The target was FliE, a protein of the bacterial flagellar hook-basal body complex, here from Pseudomonadota.

Target sequence: MNLPAAQTGKAVEAGNFADAMSQALKAVSQQQLQAQGLQRELQLDNPTVSLEETMVSMQKAQVGFQAVMQVRNRLVSAYSDIMNMQI

Starting binder sequence: MSERQRRIFEKLDEIRRKLDRFDRLERRYRAEGDGPERVAILQAIVDTLTEIIRVFIELRRILAA

The site was almost entirely helical and drew on two stretches of FliE, Ala11 to Arg40 and Phe65 to Met83, along with the loop residue Ile87. It mixed nonpolar side chains, such as Leu25, Leu75 and Ile82, with polar ones, such as Gln32, Gln36 and Arg72. The binder was a 65-residue miniprotein that met this site with two helices.

All structures and outcomes were computed, with changes in binding judged by a model's score and never measured. Each variant was made from the running best, initially the starting design, and compared with it.

## Variant 1: Q43N, T50I, L59M

On binder helix 2, Gln43 grazed target Ser29, Thr50 grazed target Leu25, and Leu59 rested against target Ile82. Together, Q43N, T50I and L59M were predicted to be tolerated but brought no gain, so they were not kept. Ile50 packed against FliE's Leu25 and Lys26, Asn43 stayed peripheral, and Met59 still met Ile82. Small gains and losses may have cancelled.

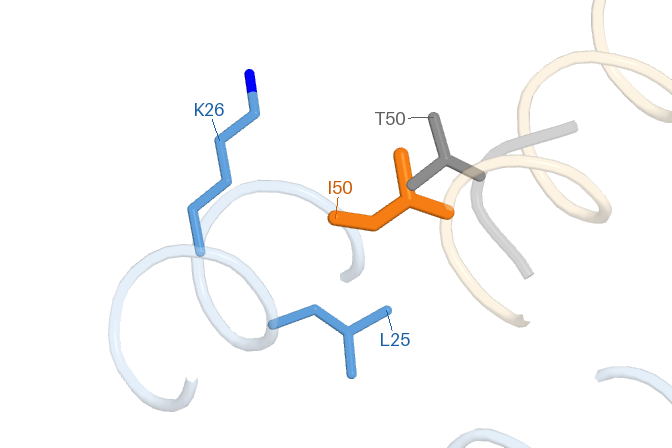
T50I beside target Leu25 and Lys26, with the old side chain in gray, the new one in orange and target residues in blue. Only one of the repeated predictions is pictured each time, with dashes for its possible hydrogen bonds; some don't hold up in repeat predictions, and the text doesn't count them.

## Variant 2: F22K, L49V

F22K replaced a helix 1 ring that lay against target Val68, Met69 and Arg72, while L49V shortened a helix 2 side chain touching target Leu25, Val71 and Arg72. The pair was predicted to be severely damaging. The model could no longer place the binder reliably. A positive charge among nonpolar residues and near an arginine was a plausible cause, as was a cavity left by valine.

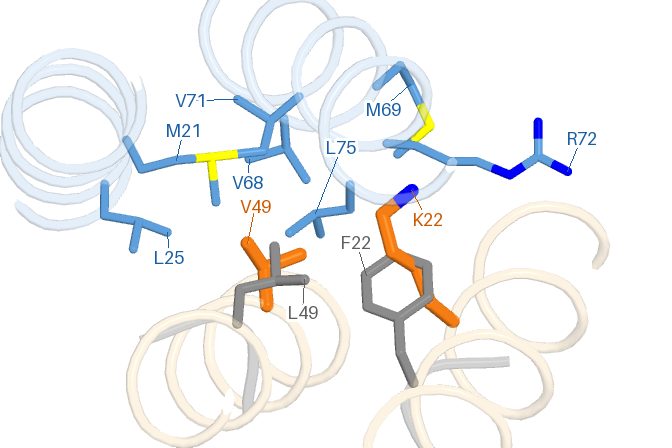
L49V and F22K with target residues including Leu25, Val68, Met69, Val71 and Arg72.

## Variant 3: T50I, I57D

T50I again replaced the threonine that brushed target Leu25, now alongside I57D, which removed an isoleucine lying against target Ala18. This variant was superior by the score and became the running best. Ile50 reached FliE's Ser22, Leu25 and Lys26, whereas Asp57 had no lasting partner. The broader packing at position 50 was the likelier source of the gain, although T50I had brought no net benefit in variant 1.

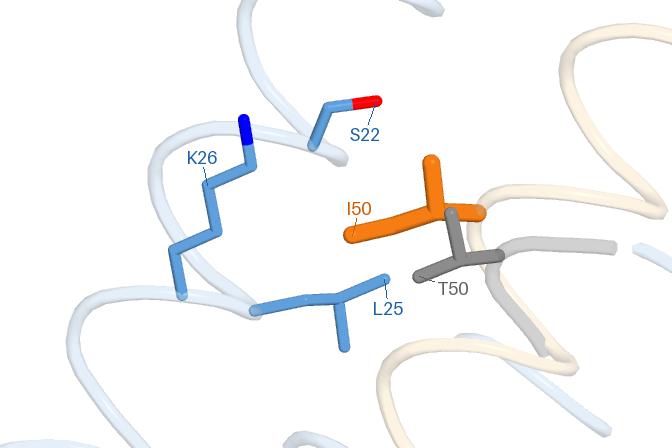
T50I with target Ser22, Leu25 and Lys26.

## Variant 4: G35N, I45V, V46Y

G35N, I45V and V46Y all fell in helix 2. Gly35 had lightly touched target Gln36, Ile45 had skimmed target Phe65 and Val68, and Val46 had sat against target Leu25. By the model, the variant was less likely to bind. Tyr46 spread over FliE's Val28, Ser29, Gln32 and Val68 and hydrogen-bonded to Gln32, but binder Arg30 lost target Phe65. The bulky ring may have shifted the fit, or the other mutations may have disturbed the binder's own packing.

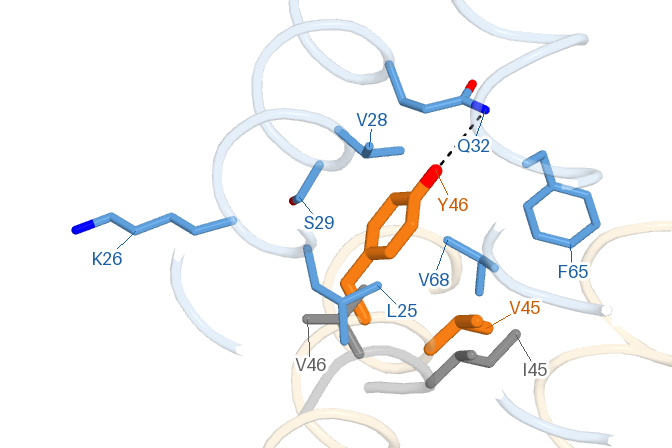
V46Y and I45V with target residues including Leu25, Val28, Gln32, Phe65 and Val68.

## Variant 5: I15R, Y29F

In helix 1, I15R put a charge where isoleucine had met target Tyr79. Y29F took the hydroxyl from a tyrosine that touched target Phe65 and hydrogen-bonded to target Gln32. The mutations were predicted to diminish binding. Both new residues kept their aromatic partners, but the hydrogen bond vanished, and binder Arg16 and Leu19 lost contact with Tyr79. Either the missing bond or the looser packing could have been responsible.

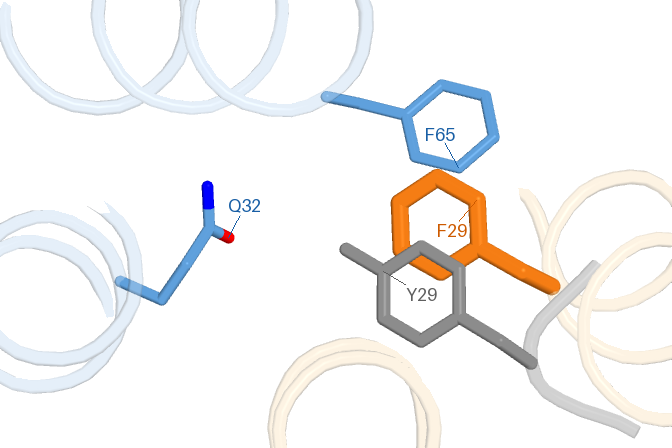
Y29F near target Gln32 and Phe65.

## Variant 6: R16L, R30I, I53V

R16L and R30I replaced arginines lying against target Tyr79 and Phe65, respectively, and I53V trimmed a residue among target Ala18, Met21 and Leu75. The result was inferior by the score. Leu16 and Val53 kept the same partners, but Ile30 made no consistent contact, and binder Leu19 lost Tyr79. Arginine can pack through its long carbon chain, and isoleucine perhaps lacked the reach at position 30.

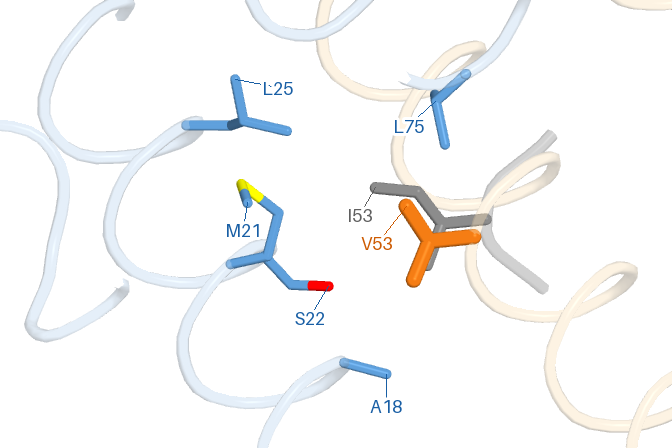
I53V among target Ala18, Met21, Ser22, Leu25 and Leu75.

## Variant 7: V46A, L49V, I53V

V46A, L49V and I53V shrank side chains along one face of helix 2. On FliE, Val46 had touched Leu25; Leu49 had touched Leu25, Val71 and Arg72; and Ile53 had touched Ala18, Met21 and Leu75. The combination was predicted to be damaging. Ala46 scarcely reached Leu25 and Val49 lost Val71 and Arg72, though Val53 retained its partners. The smaller residues probably left this nonpolar surface underfilled.

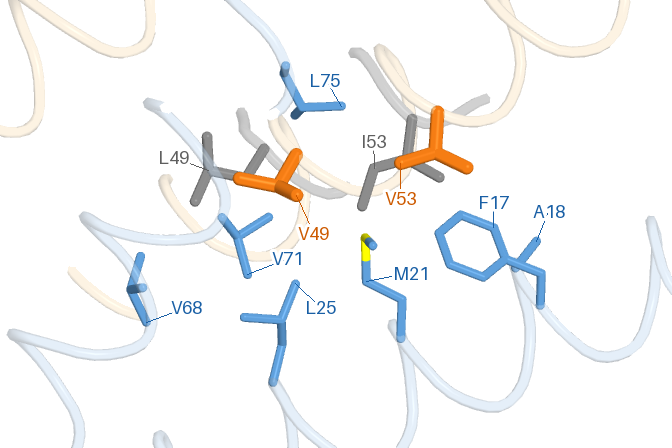
I53V and L49V with target residues including Ala18, Met21, Leu25, Val71 and Leu75.

## Variant 8: F9L, P36D, R60F

F9L, P36D and R60F changed binder residues that had no persistent contact with FliE. They were predicted to boost binding, and all three were carried into the new running best. Asp36, near the start of helix 2, formed a hydrogen bond with target Gln36 and a salt bridge with target Arg40. Leu9 met target Ile87, and Phe60 met target Ile82. Extending the interface with complementary chemistry probably helped, but no single mutation could be credited.

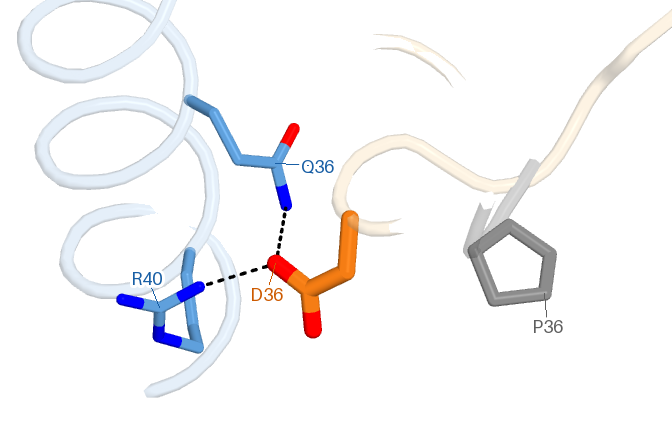
P36D with target Gln36 and Arg40.

## Variant 9: L12R, L19K

L12R and L19K introduced positive charges into helix 1, where Leu12 had nestled against target Tyr79, Ile82 and Met83, and Leu19 against target Val76 and Tyr79. The model rated this variant less likely to bind. Both new side chains lost Tyr79 while keeping their other partners, and binder Leu63 lost Ile82. Flexible, charged residues presumably covered this hydrophobic patch less well than leucines.

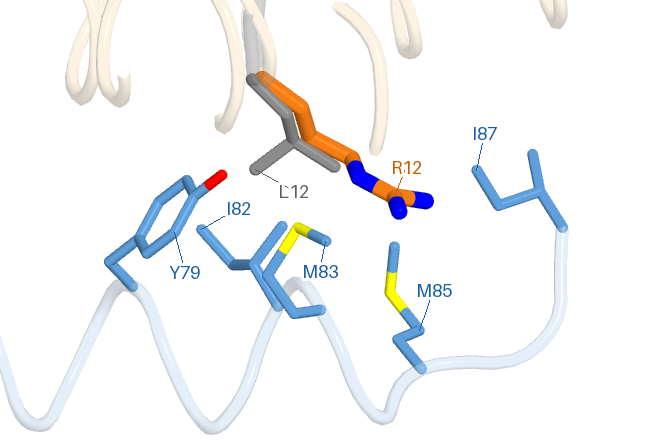
L12R with target Tyr79, Ile82, Met83, Met85 and Ile87.

## Variant 10: G35V, D57L

G35V and D57L placed nonpolar residues at the margins, where Gly35 had grazed target Gln36 and Asp57 had grazed target Ala14 and Gly15. By the score, the variant was inferior. Leu57 gained packing against FliE's Ala14 and Ala18, but binder Tyr29 lost its hydrogen bond to target Gln32 and binder Val39 lost target Leu33. Glycine allows backbone shapes that valine resists, so strain at the start of helix 2 was one possible cause.

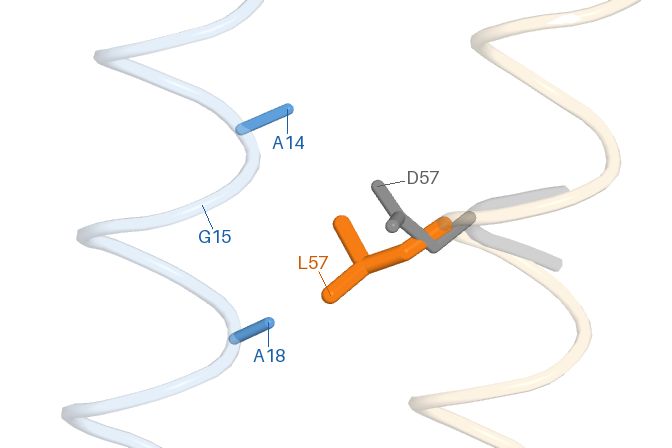
D57L near target Ala14, Gly15 and Ala18.

## Variant 11: F56M

F56M exchanged a helix 2 ring for a flexible chain at a position contacting target Leu75, Ala78, Tyr79 and Ile82. The score was essentially unchanged, and the running best stayed as it was. Met56 kept only Ala78 and Tyr79. Methionine apparently supplied enough nonpolar bulk, suggesting that an aromatic ring was not essential here.

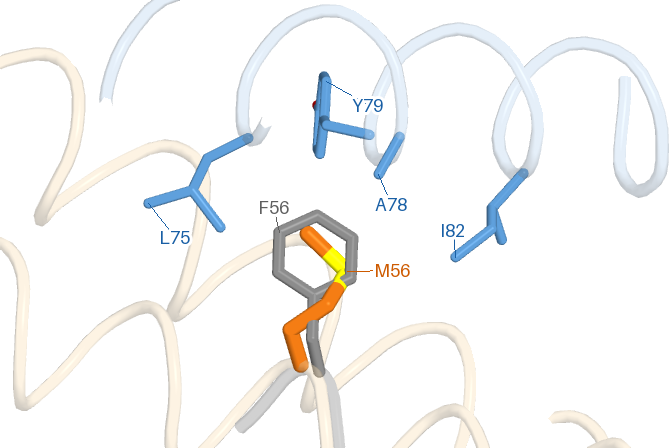
F56M among target Leu75, Ala78, Tyr79 and Ile82.

## Variant 12: V46I, L49K

V46I enlarged the residue beside target Leu25 and Lys26, and L49K replaced the leucine against target Leu25, Val71 and Arg72. These mutations were predicted to diminish binding sharply. No dependable bound arrangement emerged, so new contacts could not be read. Lys49 was the stronger suspect, since burying a charge is costly, especially near a like charge such as Arg72, but it was not tested alone.

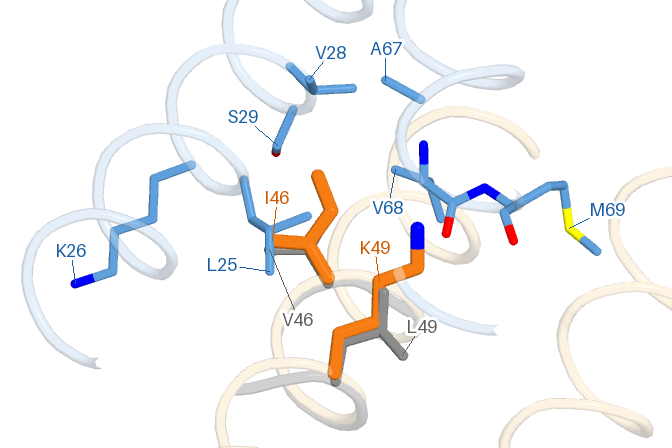
L49K and V46I laid onto the running best's pose, with target residues including Leu25, Lys26, Val28 and Val68.

## Variant 13: F56I

F56I put a branched aliphatic residue in place of the ring that touched target Leu75, Ala78, Tyr79 and Ile82. It was predicted to be tolerated, with no advantage, and was not adopted. Ile56 contacted only Leu75, and binder Leu49 lost target Val71. The thinner contacts did not explain the level outcome, though isoleucine, like methionine, kept the position hydrophobic.

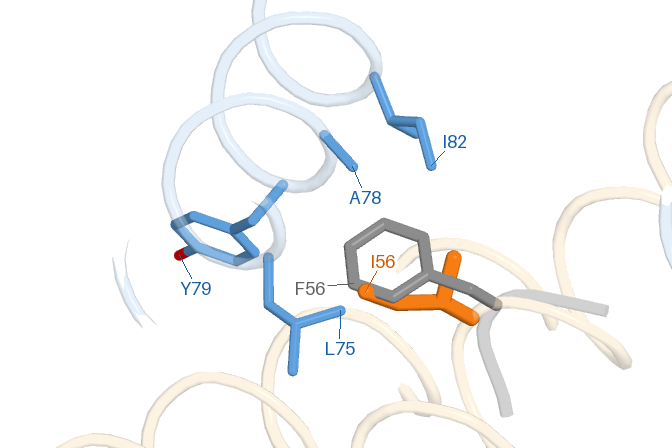
F56I with target Leu75, Ala78, Tyr79 and Ile82.

## Variant 14: L12I

L12I moved the branch point of the side chain resting on target Tyr79, Ile82 and Met83. The variant proved inferior by the score. Ile12 retained those partners, although binder Leu63 lost Ile82, as in variant 9. Because leucine and isoleucine match in size and are both nonpolar, shape probably mattered here.

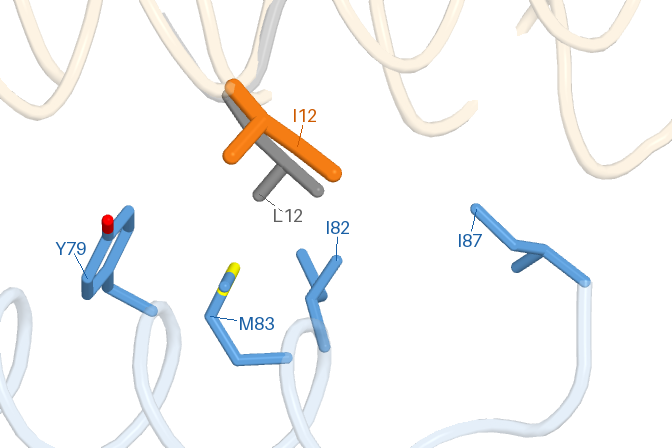
L12I beside target Tyr79, Ile82, Met83 and Ile87.

## Variant 15: L42I

L42I made the same exchange in helix 2, where Leu42 lay against target Gln32 and Phe65. By the model, binding was about as likely as before, and leucine was retained. Ile42 kept both partners. Binder Tyr29 lost its hydrogen bond to Gln32, while binder Val46 and Ile50 gained packing with target Ser29 and Leu25, respectively, which may have compensated.

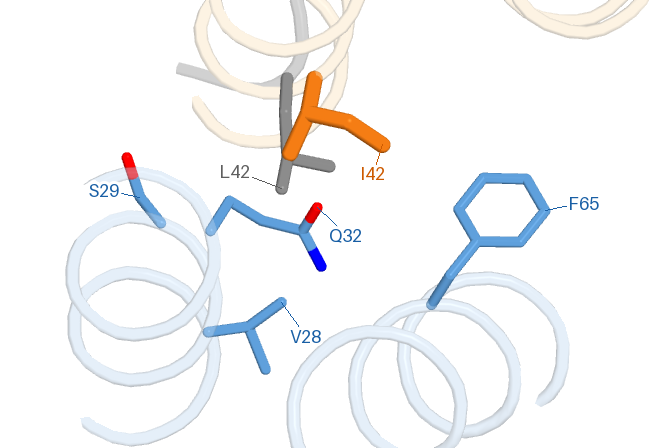
L42I with target Val28, Ser29, Gln32 and Phe65.

## Variant 16: F56N

F56N substituted a small polar amide for the ring among target Leu75, Ala78, Tyr79 and Ile82. This single mutation left the design far less likely to bind, according to the model, which could not settle on a trustworthy complex. Since methionine and isoleucine had been tolerated, the likely problem was the loss of hydrophobic bulk, together with an amide that would have to shed water in a largely nonpolar pocket.

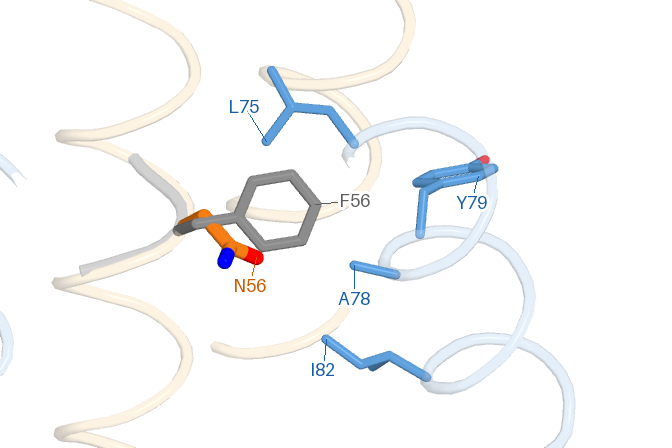
F56N laid onto the running best's pose, with target Leu75, Ala78, Tyr79 and Ile82.

## Variant 17: D36S, V46I

D36S removed the carboxylate that bonded to target Gln36 and Arg40, and V46I enlarged the valine against target Leu25 and Lys26. The pair was predicted to be damaging. Ser36 merely brushed Gln36, with no salt bridge. Ile46 contacted FliE's Leu25, Val28, Ser29 and Val68, while binder Tyr29 lost its bond to target Gln32. The missing charge pair was a reasonable explanation, although crowding at position 46 could also have contributed.

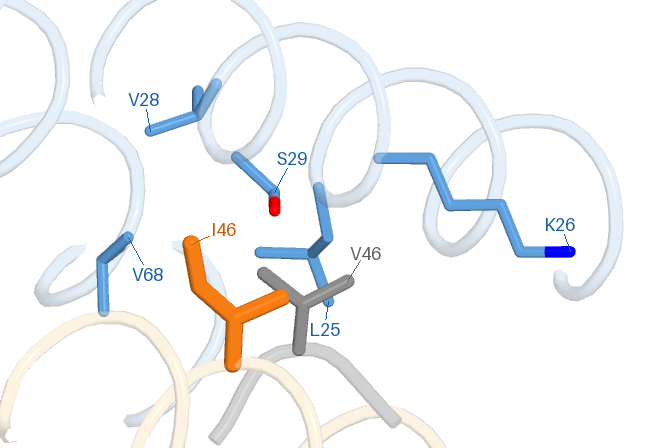
V46I among target Leu25, Lys26, Val28, Ser29 and Val68.

## Variant 18: V39A

V39A shortened a residue early in helix 2 that touched target Gln32, Leu33 and Gln36. The mutation was predicted to diminish binding. Ala39 reached only Leu33. Glutamine offers packing surface as well as hydrogen bonds, and valine's methyl groups had probably been making use of it.

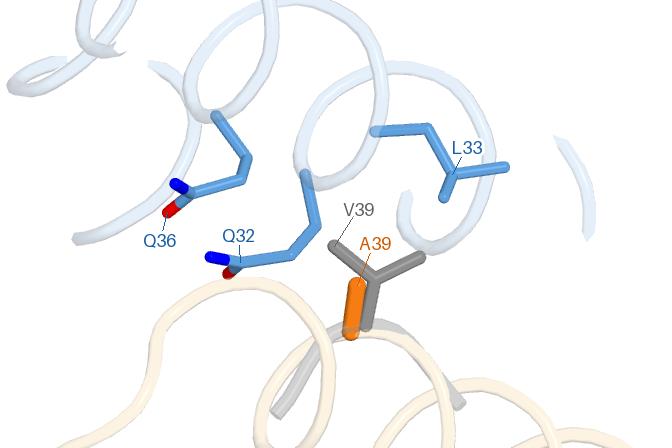
V39A near target Gln32, Leu33 and Gln36.

## Variant 19: D57I

D57I restored the starting residue where aspartate had only skimmed target Ala14 and Gly15. The mutation was predicted to be advantageous and was kept. Ile57 packed against target Ala18, while binder Ile53 gave up that contact. A nonpolar side chain probably suited this alanine-rich patch better than a charge. The result also suggested that T50I had driven the gain in variant 3.

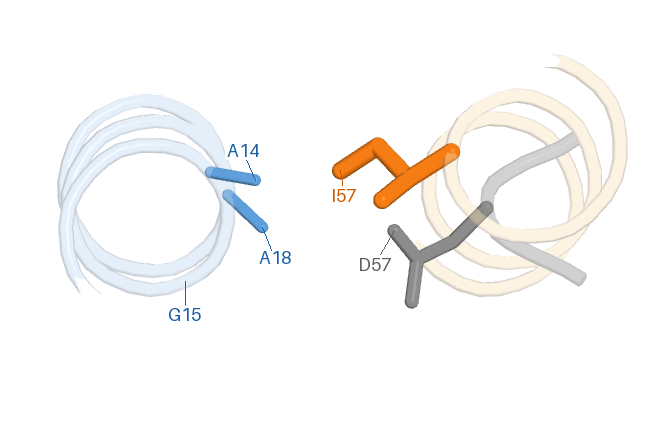
D57I beside target Ala14, Gly15 and Ala18.

## The resulting design

Variant 19 was the best overall and, by the score, far superior to the start. It differed from the starting design by F9L, P36D, T50I and R60F, and its interface was predicted with confidence.

Final binder sequence: MSERQRRILEKLDEIRRKLDRFDRLERRYRAEGDGDERVAILQAIVDTLIEIIRVFIELFRILAA

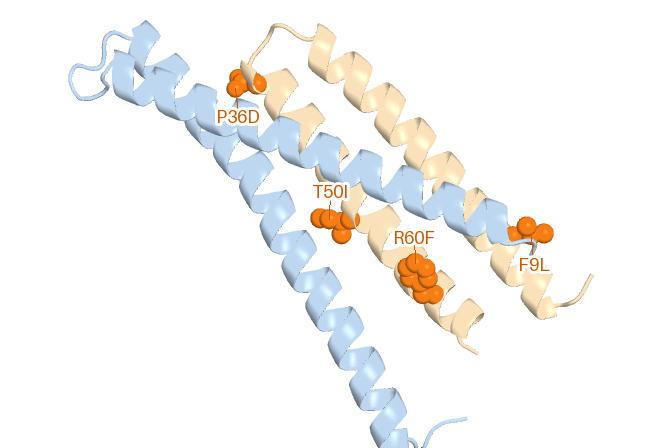
The whole final complex, with FliE in pale blue, the binder in pale orange and side chains that differ from the start as orange spheres.

## What FliE wanted from a binder

The predictions favored a long, well-filled hydrophobic face across both binder helices. On helix 1, Leu12, Ile15 and Leu19 surrounded target Tyr79, and Phe22 covered target Val68, Met69 and Arg72. On helix 2, Val46, Leu49 and Ile50 gathered around target Leu25, while Ile53 and Phe56 met target Leu75. Single mutations gave the clearest guidance, favoring leucine over isoleucine at binder position 12, valine over alanine at 39, and isoleucine over aspartate at 57. Position 42 accepted leucine or isoleucine, and position 56 accepted phenylalanine, methionine or isoleucine.

At the polar end of the site, the favored design paired binder Asp36 with target Gln36 and Arg40, and binder Tyr29 with target Gln32, though the evidence for both came from combined mutations.

The predictions argued most strongly against asparagine at binder position 56 and against variants with lysine at 22 or 49. They also disfavored combinations that charged positions 12, 15 or 19, shrank the central residues of helix 2, enlarged Val46 or replaced Gly35. Added contacts alone did not ensure a predicted gain, and the safest course was to keep the nonpolar face intact while matching the target's chemistry at its edges.